# Side-chain edits to a nanobody against Rhizobiaceae HicA

The surface of the Rhizobiaceae HicA protein covered by the starting nanobody spanned a helix bearing a tryptophan and basic residues, a strand with accessible backbone, and a loop carrying lysine and histidine. All structures and outcomes here were computed rather than measured, and real binding may differ.

Target sequence: MKPAVIREIKELAAEAGADSWELIREGKHLIIDFRFPDRTVRQVMAATPSGPRARRNEAAWLRRKAAA

Starting nanobody sequence: EVQLQASGGGLVQAGGSLRLSCAASGRTISTYVVAWFRQAPGKEREFVTAISWSGGSTSYTDSVKGRFTISRDNAKNTVYLEMNSLKPEDTAVYYCATVETGTEYDDWEPEDMEYWGQGTQVTVSS

In silico complex, binder last:
Amino acid sequence: MKPAVIREIKELAAEAGADSWELIREGKHLIIDFRFPDRTVRQVMAATPSGPRARRNEAAWLRRKAAA
Amino acid sequence: EVQLQASGGGLVQAGGSLRLSCAASGRTISTYVVAWFRQAPGKEREFVTAISWSGGSTSYTDSVKGRFTISRDNAKNTVYLEMNSLKPEDTAVYYCATVETGTEYDDWEPEDMEYWGQGTQVTVSS
Repeated sequence: MKPAVIREIKELAAEAGADSWELIREGKHLIIDFRFPDRTVRQVMAATPSGPRARRNEAAWLRRKAAA
Repeated sequence: EVQLQASGGGLVQAGGSLRLSCAASGRTISTYVVAWFRQAPGKEREFVTAISWSGGSTSYTDSVKGRFTISRDNAKNTVYLEMNSLKPEDTAVYYCATVETGTEYDDWEPEDMEYWGQGTQVTVSS
């Protein structure tokens, strides 16, 4: 997994309020588990970095799923 | 469980337009990516277009850019594909499919999708 992608996952986790993350599968797309205090949310991610607007939307989705 | 119903296909002359609908039931798809795939006779199912859960990102395969537009109406739990300037090579069965993710992407593969609709036939005569 490329360093730029790792940085993007870390920034997404921070913006969403996740405690940690785990790579489940690496390929054309990534499957990442984001850990929150009460649950884990699984997300399919691009293998390339997204921009700040995309990250904001992705973080909002993670927060919505974590609060559900 | 999400059930998807693709509709709006038909026979049209080259240069014509069609609007496909992908109506979802069972649950809201407001947290889902929705994608359209197509399969021409003798070919593998290929990615056409997708829209992110928020509608903030759309992507298109190169051969349809500028001619096709994907949109979503979450109040109707429906995604649309407006197809303009249709060509005979657009002839295929069109499938809509979904996966629950917040990710904003360019392309999707069939293996990424959770739920599939039945196809709708689009036939473009020369």

Residues are numbered sequentially along each chain, not by an antibody scheme. Initially, the binder's Thr31 (CDR1) and Trp53 (CDR2) met the target helix around Trp61, while CDR3 reached from that helix across the strand at Val44 to the loop at Lys28 and His29. All edits were to the binder and, except at position 31, lay in CDR3. Each round began from the best design so far, the baseline, and its edits were kept only if predicted binding improved.

1. Thr103 to Leu was paired with Asp112 to Glu. Thr103 had hydrogen-bonded to the backbone of target Val44 and rested on Met45, while Asp112 had hydrogen-bonded to target His29. Modelled binding moved upward, and the variant became the baseline. In a shifted pose, Leu103 lay against target His29, Val44, Met45 and Ala46, and Glu112 bonded to both the side chain and backbone of target His29 while touching Ile31 and Val44. Broader nonpolar contact may have outweighed the lost polar interactions, though neither edit was tested alone.

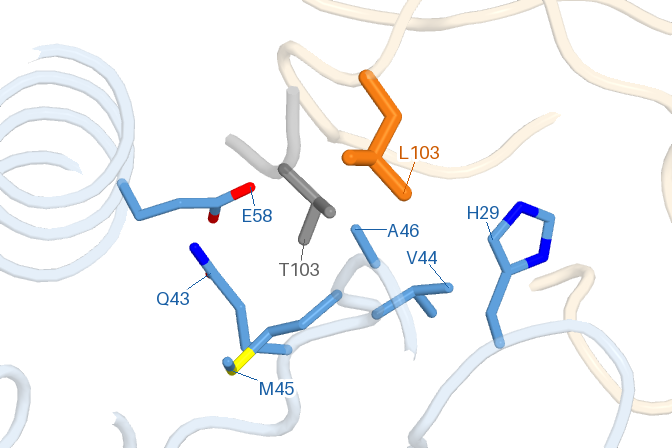
Thr103 to Leu, with the old side chain in gray, the new one in orange, and target residues including His29, Val44 and Met45 in blue. Only one of the repeated predictions is pictured each time, with dashes for its possible hydrogen bonds; the text goes by what most predictions agree on, which may be fewer bonds.

2. Glu114 to Met replaced a residue that formed a salt bridge with target Lys65. The variant's predicted grip was looser than before. Met114 found no stable partner, and the contacts of binder Val99 with target Val44 and binder Leu103 with target Ala46 disappeared. Removing a negative charge beside the basic helix was the likely cost.

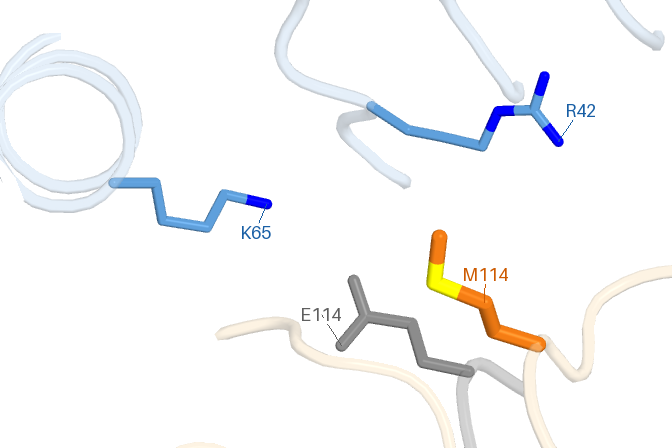
Glu114 to Met, beside target Arg42 and Lys65.

3. Thr101 to Pro altered a residue hydrogen-bonded to the backbone of target Val44. The computed outcome was a steep decline in binding. The model could not place the variant reliably, so its contacts were unknown. Proline cannot donate a hydrogen bond and restricts the backbone, and either property could have disturbed the approach to the strand.

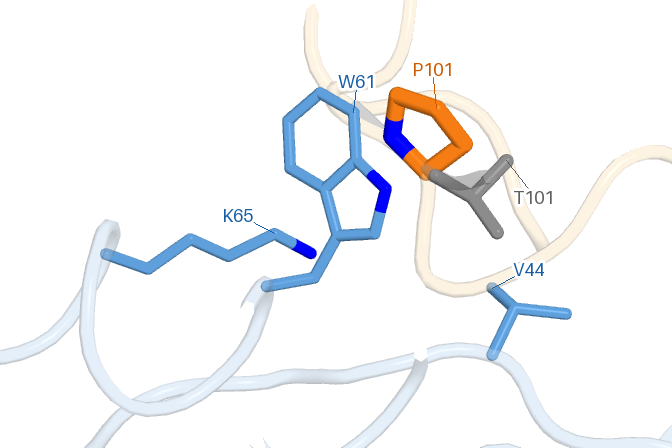
Thr101 to Pro, with target Val44, Trp61 and Lys65.

4. Thr101 to Arg was combined with Glu109 to Tyr. Thr101 had bonded to the target's Val44 backbone, and Glu109 had formed a salt bridge with target Arg25 while lying against Lys28. The variant showed a large loss in predicted affinity, and no dependable complex emerged. Adding a long cation and removing an acid may both have been unfavorable against this basic surface.

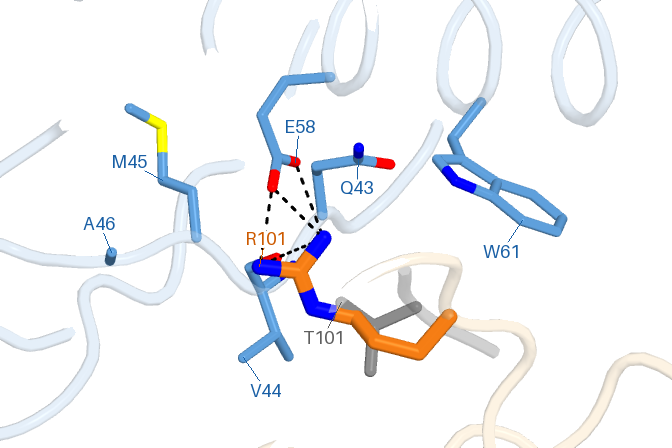
Thr101 to Arg, near target Gln43, Val44, Glu58 and Trp61.

5. This round joined Thr31 to Tyr, Glu111 to Tyr and Glu112 to Asp. Thr31 had touched target Trp61, Glu111 had formed a salt bridge with target Arg25, and Glu112 had bonded to target His29 and contacted Ile31 and Val44. The variant was expected to bind more tightly than the baseline and replaced it. Tyr31 covered target Trp61 and Arg64, Tyr111 lay against target Arg25, and the restored Asp112 still bonded to target His29 and touched Val44. Aromatic rings pack well against tryptophan and arginine, which may explain the gain, but no single edit could be credited.

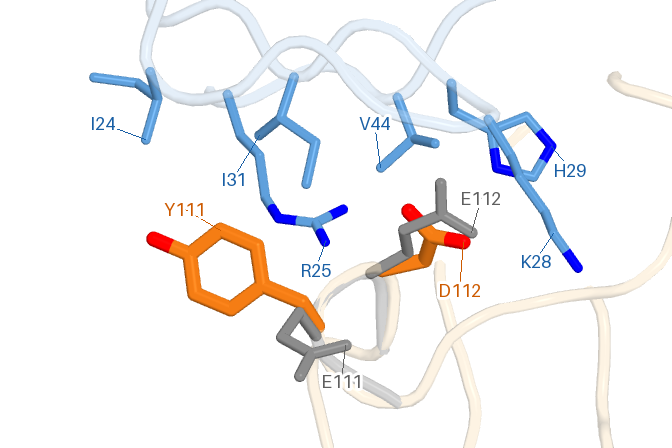
Glu112 to Asp and Glu111 to Tyr, with target Arg25, His29, Ile31 and Val44.

6. Tyr31 to Ile, Leu103 to Pro and Glu109 to Leu were made together. On the target, Tyr31 had contacted Trp61 and Arg64, Leu103 had contacted Val44 and Met45, and Glu109 had engaged Arg25 and Lys28. Of the two designs, the better predicted binder was the baseline, by a wide margin. The variant's placement was uncertain, and the lost ring, the constrained loop or the missing salt bridge could each have contributed.

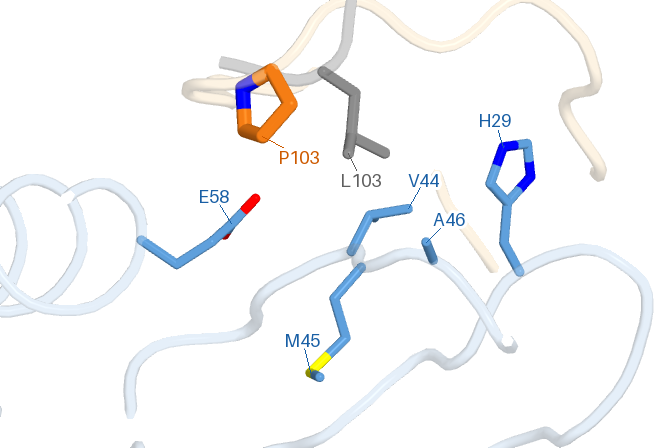
Leu103 to Pro, among target His29, Val44, Met45 and Ala46.

7. Gly102 to Ile accompanied Asp106 to Tyr. Gly102 had grazed target Trp61, and Asp106 had hydrogen-bonded to target His29. Per the model, binding moved sharply downward, leaving no trustworthy pose. Glycine permits tight turns and close approaches that a branched side chain may have prevented, although replacing the aspartate could have mattered as much.

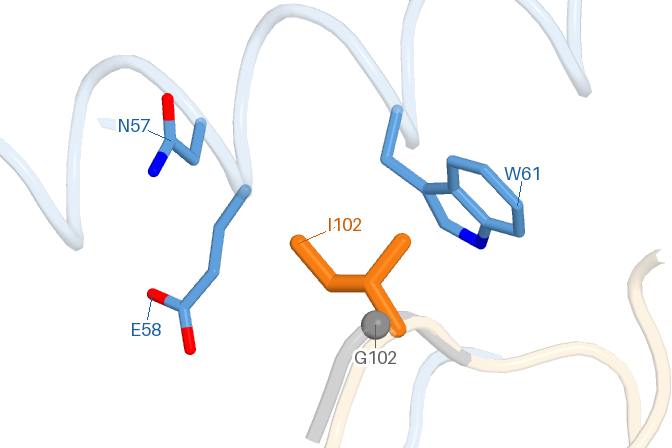
Gly102 to Ile, beside target Asn57, Glu58 and Trp61.

8. Asp107 to Asn changed a residue in only marginal contact with target Lys28 and His29. The modelled grip was much looser than before. The pose shifted: Asn107 made a backbone hydrogen bond to target Lys28, and binder Tyr31 and Trp53 gained contacts on the helix, but binder Glu100 lost its salt bridge to target Arg64 and its hold on Lys65. Since aspartate and asparagine are similar in size, the charge probably mattered, perhaps by helping to position CDR3.

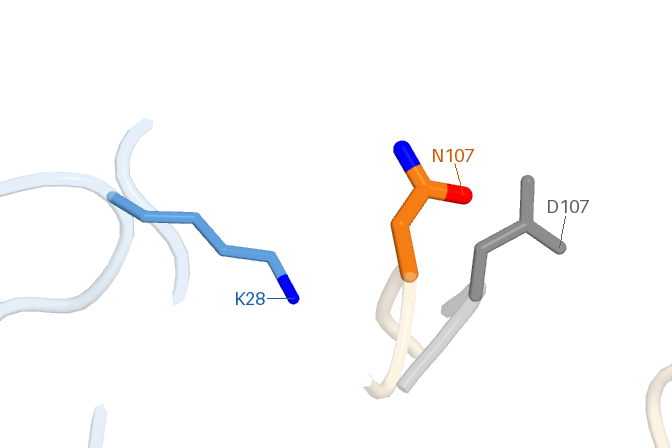
Asp107 to Asn near target Lys28, with the old binder superimposed on the new pose.

9. Asp107 to Asn was next combined with Asp112 to Asn. Asp107 had skimmed target Lys28 and His29, while Asp112 had bonded to target His29 and touched Val44. The predicted outcome was a large decline in binding, without a reliable structure. The first edit had been damaging alone, so this round revealed little about position 112.

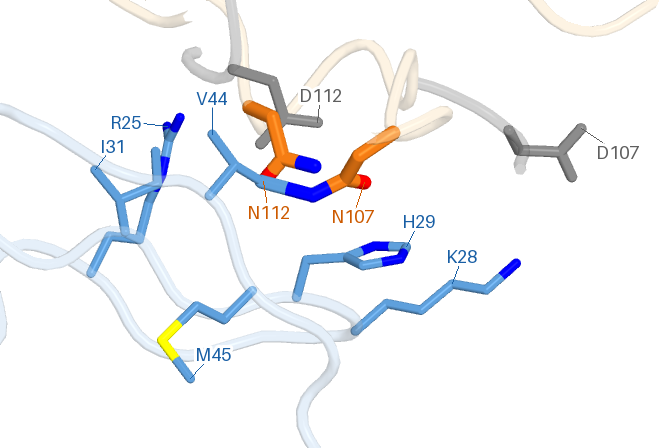
Asp112 to Asn and Asp107 to Asn, with target Lys28, His29 and Val44.

10. The edits were Tyr31 to Gly, Gly102 to Val and Trp108 to Phe. Tyr31 had rested on target Trp61 and Arg64, Gly102 had brushed target Trp61, and Trp108 had leaned on target His29. The variant showed a large loss in computed affinity and could not be positioned with confidence. Reduced aromatic surface and crowding at position 102 were plausible but inseparable causes.

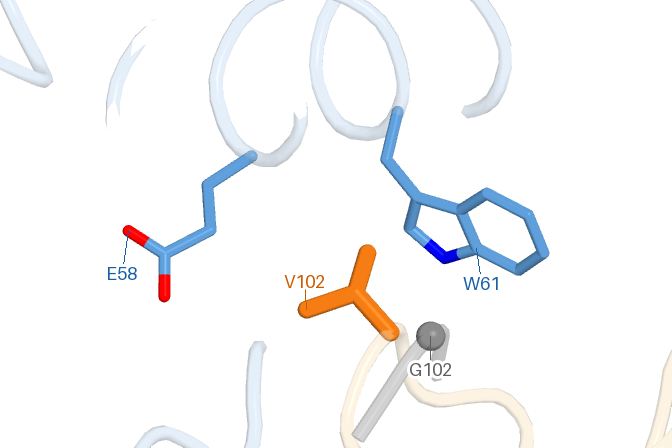
Gly102 to Val, next to target Glu58 and Trp61.

11. Glu100 to Thr, Asp107 to Phe and Asp112 to Gln were introduced together. Glu100 had formed a salt bridge with target Arg64 and contacted Trp61 and Lys65. Asp107 had lain at the edge of the target loop, and Asp112 had engaged target His29 and Val44. The variant was expected to bind far less tightly than the baseline. Its contacts were unresolved, but removing three acids presumably weakened attraction to the basic site.

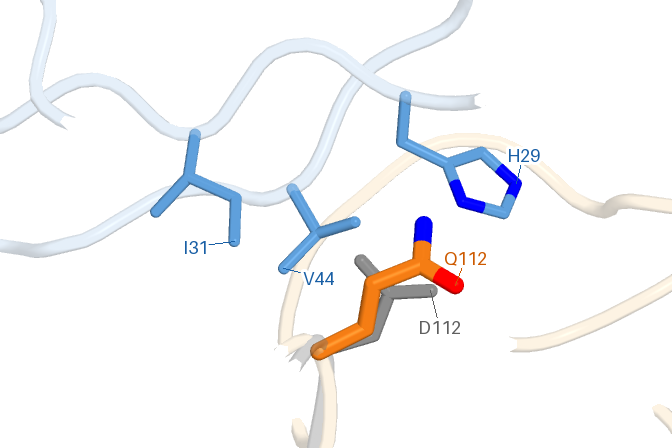
Asp112 to Gln near target His29, Ile31 and Val44, with the variant superimposed on the earlier pose.

12. Thr101 to Asn changed a residue that, in this baseline, only lightly touched target Val44 and Trp61. Of the two designs, the better predicted binder was the variant, which became the baseline. Asn101 hydrogen-bonded to the backbone of target Val44, and binder Trp108 took over from Leu103 in packing against that valine. The amide reaches slightly farther than a threonine hydroxyl, which probably let it recover the bond seen in earlier designs.

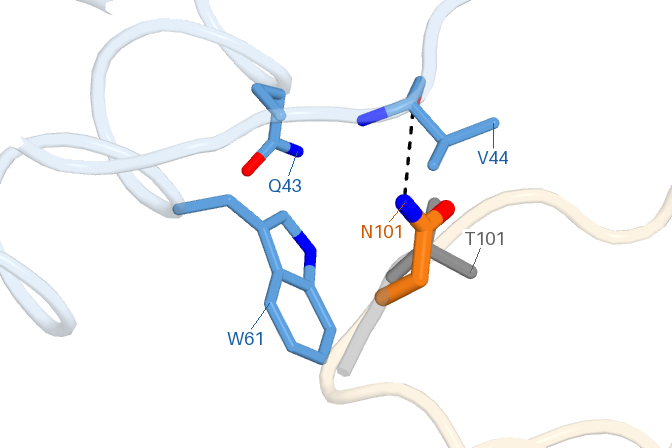
Thr101 to Asn, with target Gln43, Val44 and Trp61.

13. This round combined Tyr31 to Arg, Glu100 to Leu and Tyr111 to His. Tyr31 had covered target Trp61 and Arg64, Glu100 had met target Lys65 through packing and a backbone hydrogen bond, and Tyr111 had lain on target Arg25 and Ile31. Modelled binding moved far downward, and no credible pose was found. A new cation and a lost acid near the basic helix suggested poorer charge complementarity.

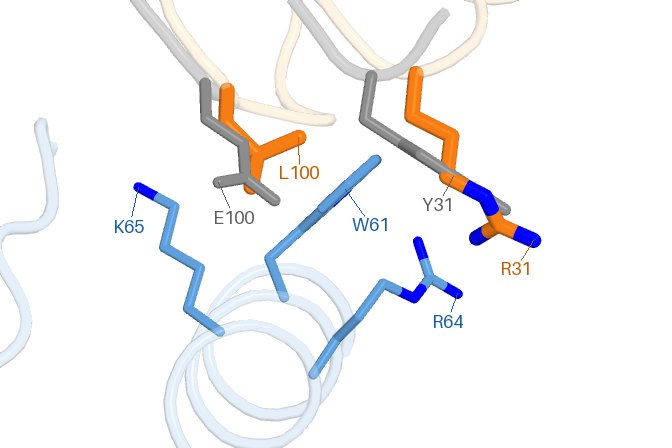
Glu100 to Leu and Tyr31 to Arg, beside target Trp61, Arg64 and Lys65.

14. Val99 to Pro came with Leu103 to Ile and Trp108 to Phe. Val99 had scarcely reached target Val44, Leu103 had rested on target Met45, and Trp108 had packed against target Val44. The predicted grip was far looser than before, and the binding geometry was uncertain. All three edits reshaped nonpolar residues facing the strand, suggesting that hydrophobicity alone was insufficient there.

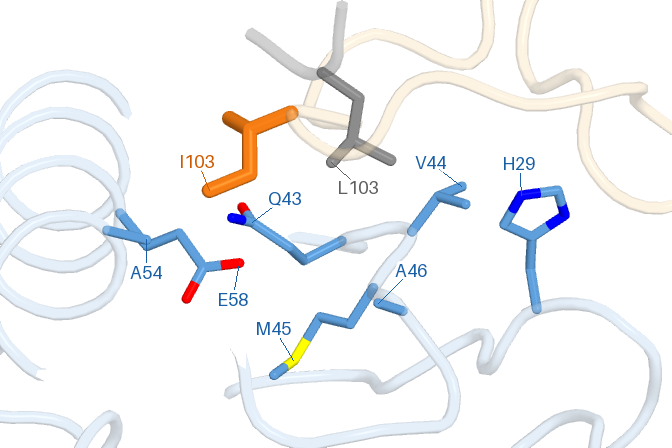
Leu103 to Ile, among target His29, Val44, Met45 and Glu58.

15. Trp108 to Asn replaced the ring lying against target Val44. The computed outcome was a severe decline in binding, with no reliable placement. A small polar amide probably could not substitute for the broad indole in covering the valine or supporting the fold of CDR3.

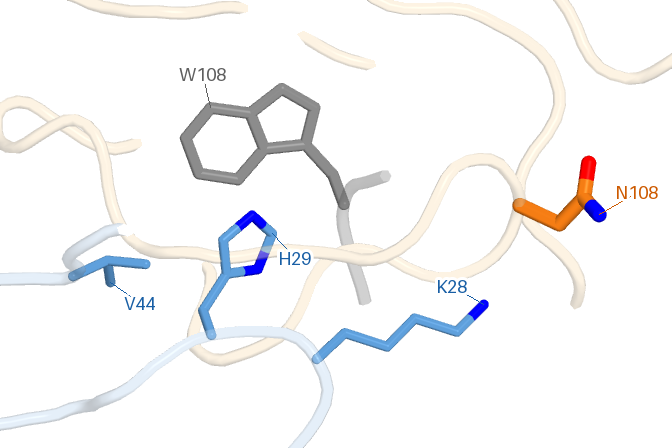
Trp108 to Asn near target Lys28, His29 and Val44, with the variant overlaid on the earlier pose.

16. Asp112 to Trp changed the residue that hydrogen-bonded to target His29 and touched Val44. The variant showed a large loss in predicted affinity and gave no dependable complex. This position had accommodated both aspartate and glutamate, so excess bulk or loss of the carboxylate was the likely cause.

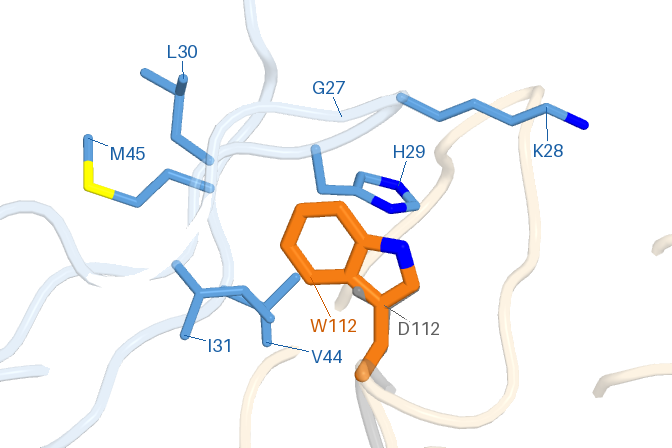
Asp112 to Trp near target His29, Ile31 and Val44, with the variant overlaid on the earlier pose.

17. Leu103 to Val shortened the side chain resting on target Met45. The variant was expected to bind much less tightly than the baseline. Val103 instead contacted target Asn57 and Glu58, while binder Tyr105 gained contact with target Ala46 and hydrogen bonds to Glu58 and the Val44 backbone. These additions evidently did not compensate, perhaps because valine lacked leucine's reach toward the methionine and sat among polar neighbors.

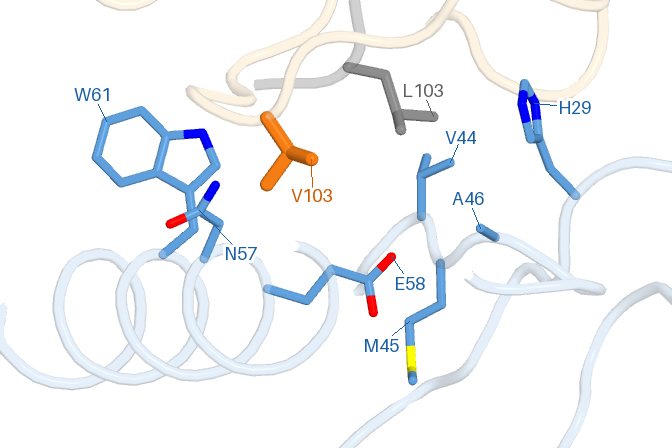
Leu103 to Val, with target Met45, Asn57 and Glu58.

18. Asp112 to Thr was paired with Glu114 to Thr. Asp112 had engaged target His29 and Val44, while Glu114 had made only glancing contact with target Arg42 and Lys65. The better predicted binder of the two was, by far, the baseline. The variant could not be placed reliably, but the result was consistent with earlier losses on replacing either acid with a neutral residue.

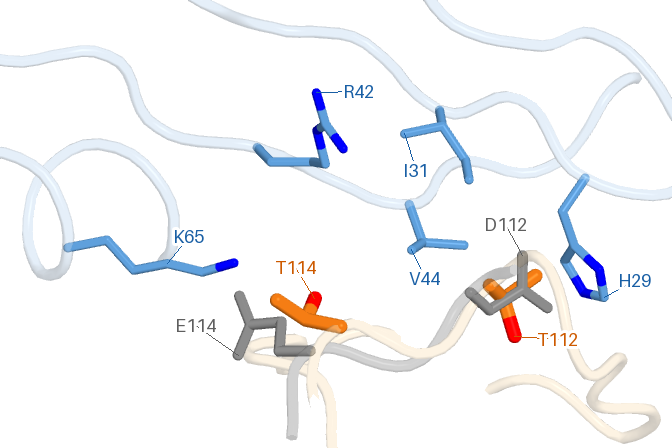
Asp112 to Thr and Glu114 to Thr, with target His29, Arg42, Val44 and Lys65.

The best design overall came from round 12. It differed from the start by Thr31 to Tyr, Thr101 to Asn, Thr103 to Leu and Glu111 to Tyr, with position 112 back at aspartate. Its interface was modelled with confidence, and it was predicted to bind far better than the starting nanobody.

Final sequence: EVQLQASGGGLVQAGGSLRLSCAASGRTISYYVVAWFRQAPGKEREFVTAISWSGGSTSYTDSVKGRFTISRDNAKNTVYLEMNSLKPEDTAVYYCATVENGLEYDDWEPYDMEYWGQGTQVTVSS

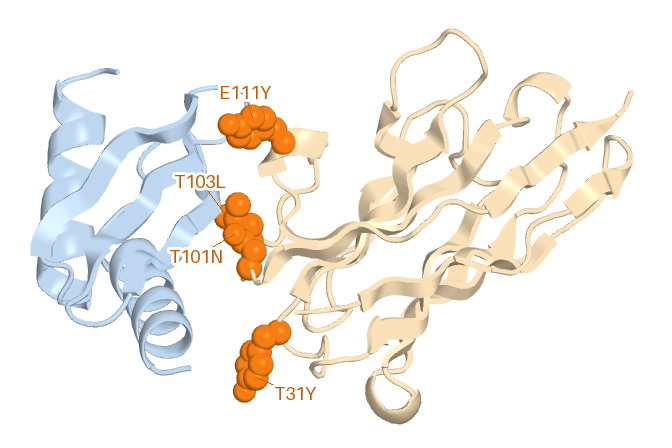
The whole final complex, with the target in pale blue, the binder in pale orange, and side chains that differ from the start as orange spheres.

The predictions favored a binder that met the target helix with aromatic rings: Tyr31 and Trp53 lay on target Trp61, with the tyrosine also reaching target Arg64. Along the strand, they favored a compact hydrogen-bonding side chain at binder position 101, preferably asparagine, for the target's Val44 backbone, together with Leu103 on target Met45 and Trp108 on target Val44. Around the target loop, the preferred arrangement placed an acid at binder position 112 against target His29, and Glu109 and Tyr111 against target Arg25. Support for the choices at positions 31, 109 and 111, and for keeping Glu100 and Gly102, came only from combined edits.

The predictions also favored retaining the binder's Asp107 and Glu114 near this basic surface, even where their direct contacts were slight. The changes to avoid were neutralizing those acids, placing proline at position 101 or a bulky ring at 112, and shrinking Leu103 or Trp108. With less certainty, the same applied to added arginines and to branched side chains at position 102.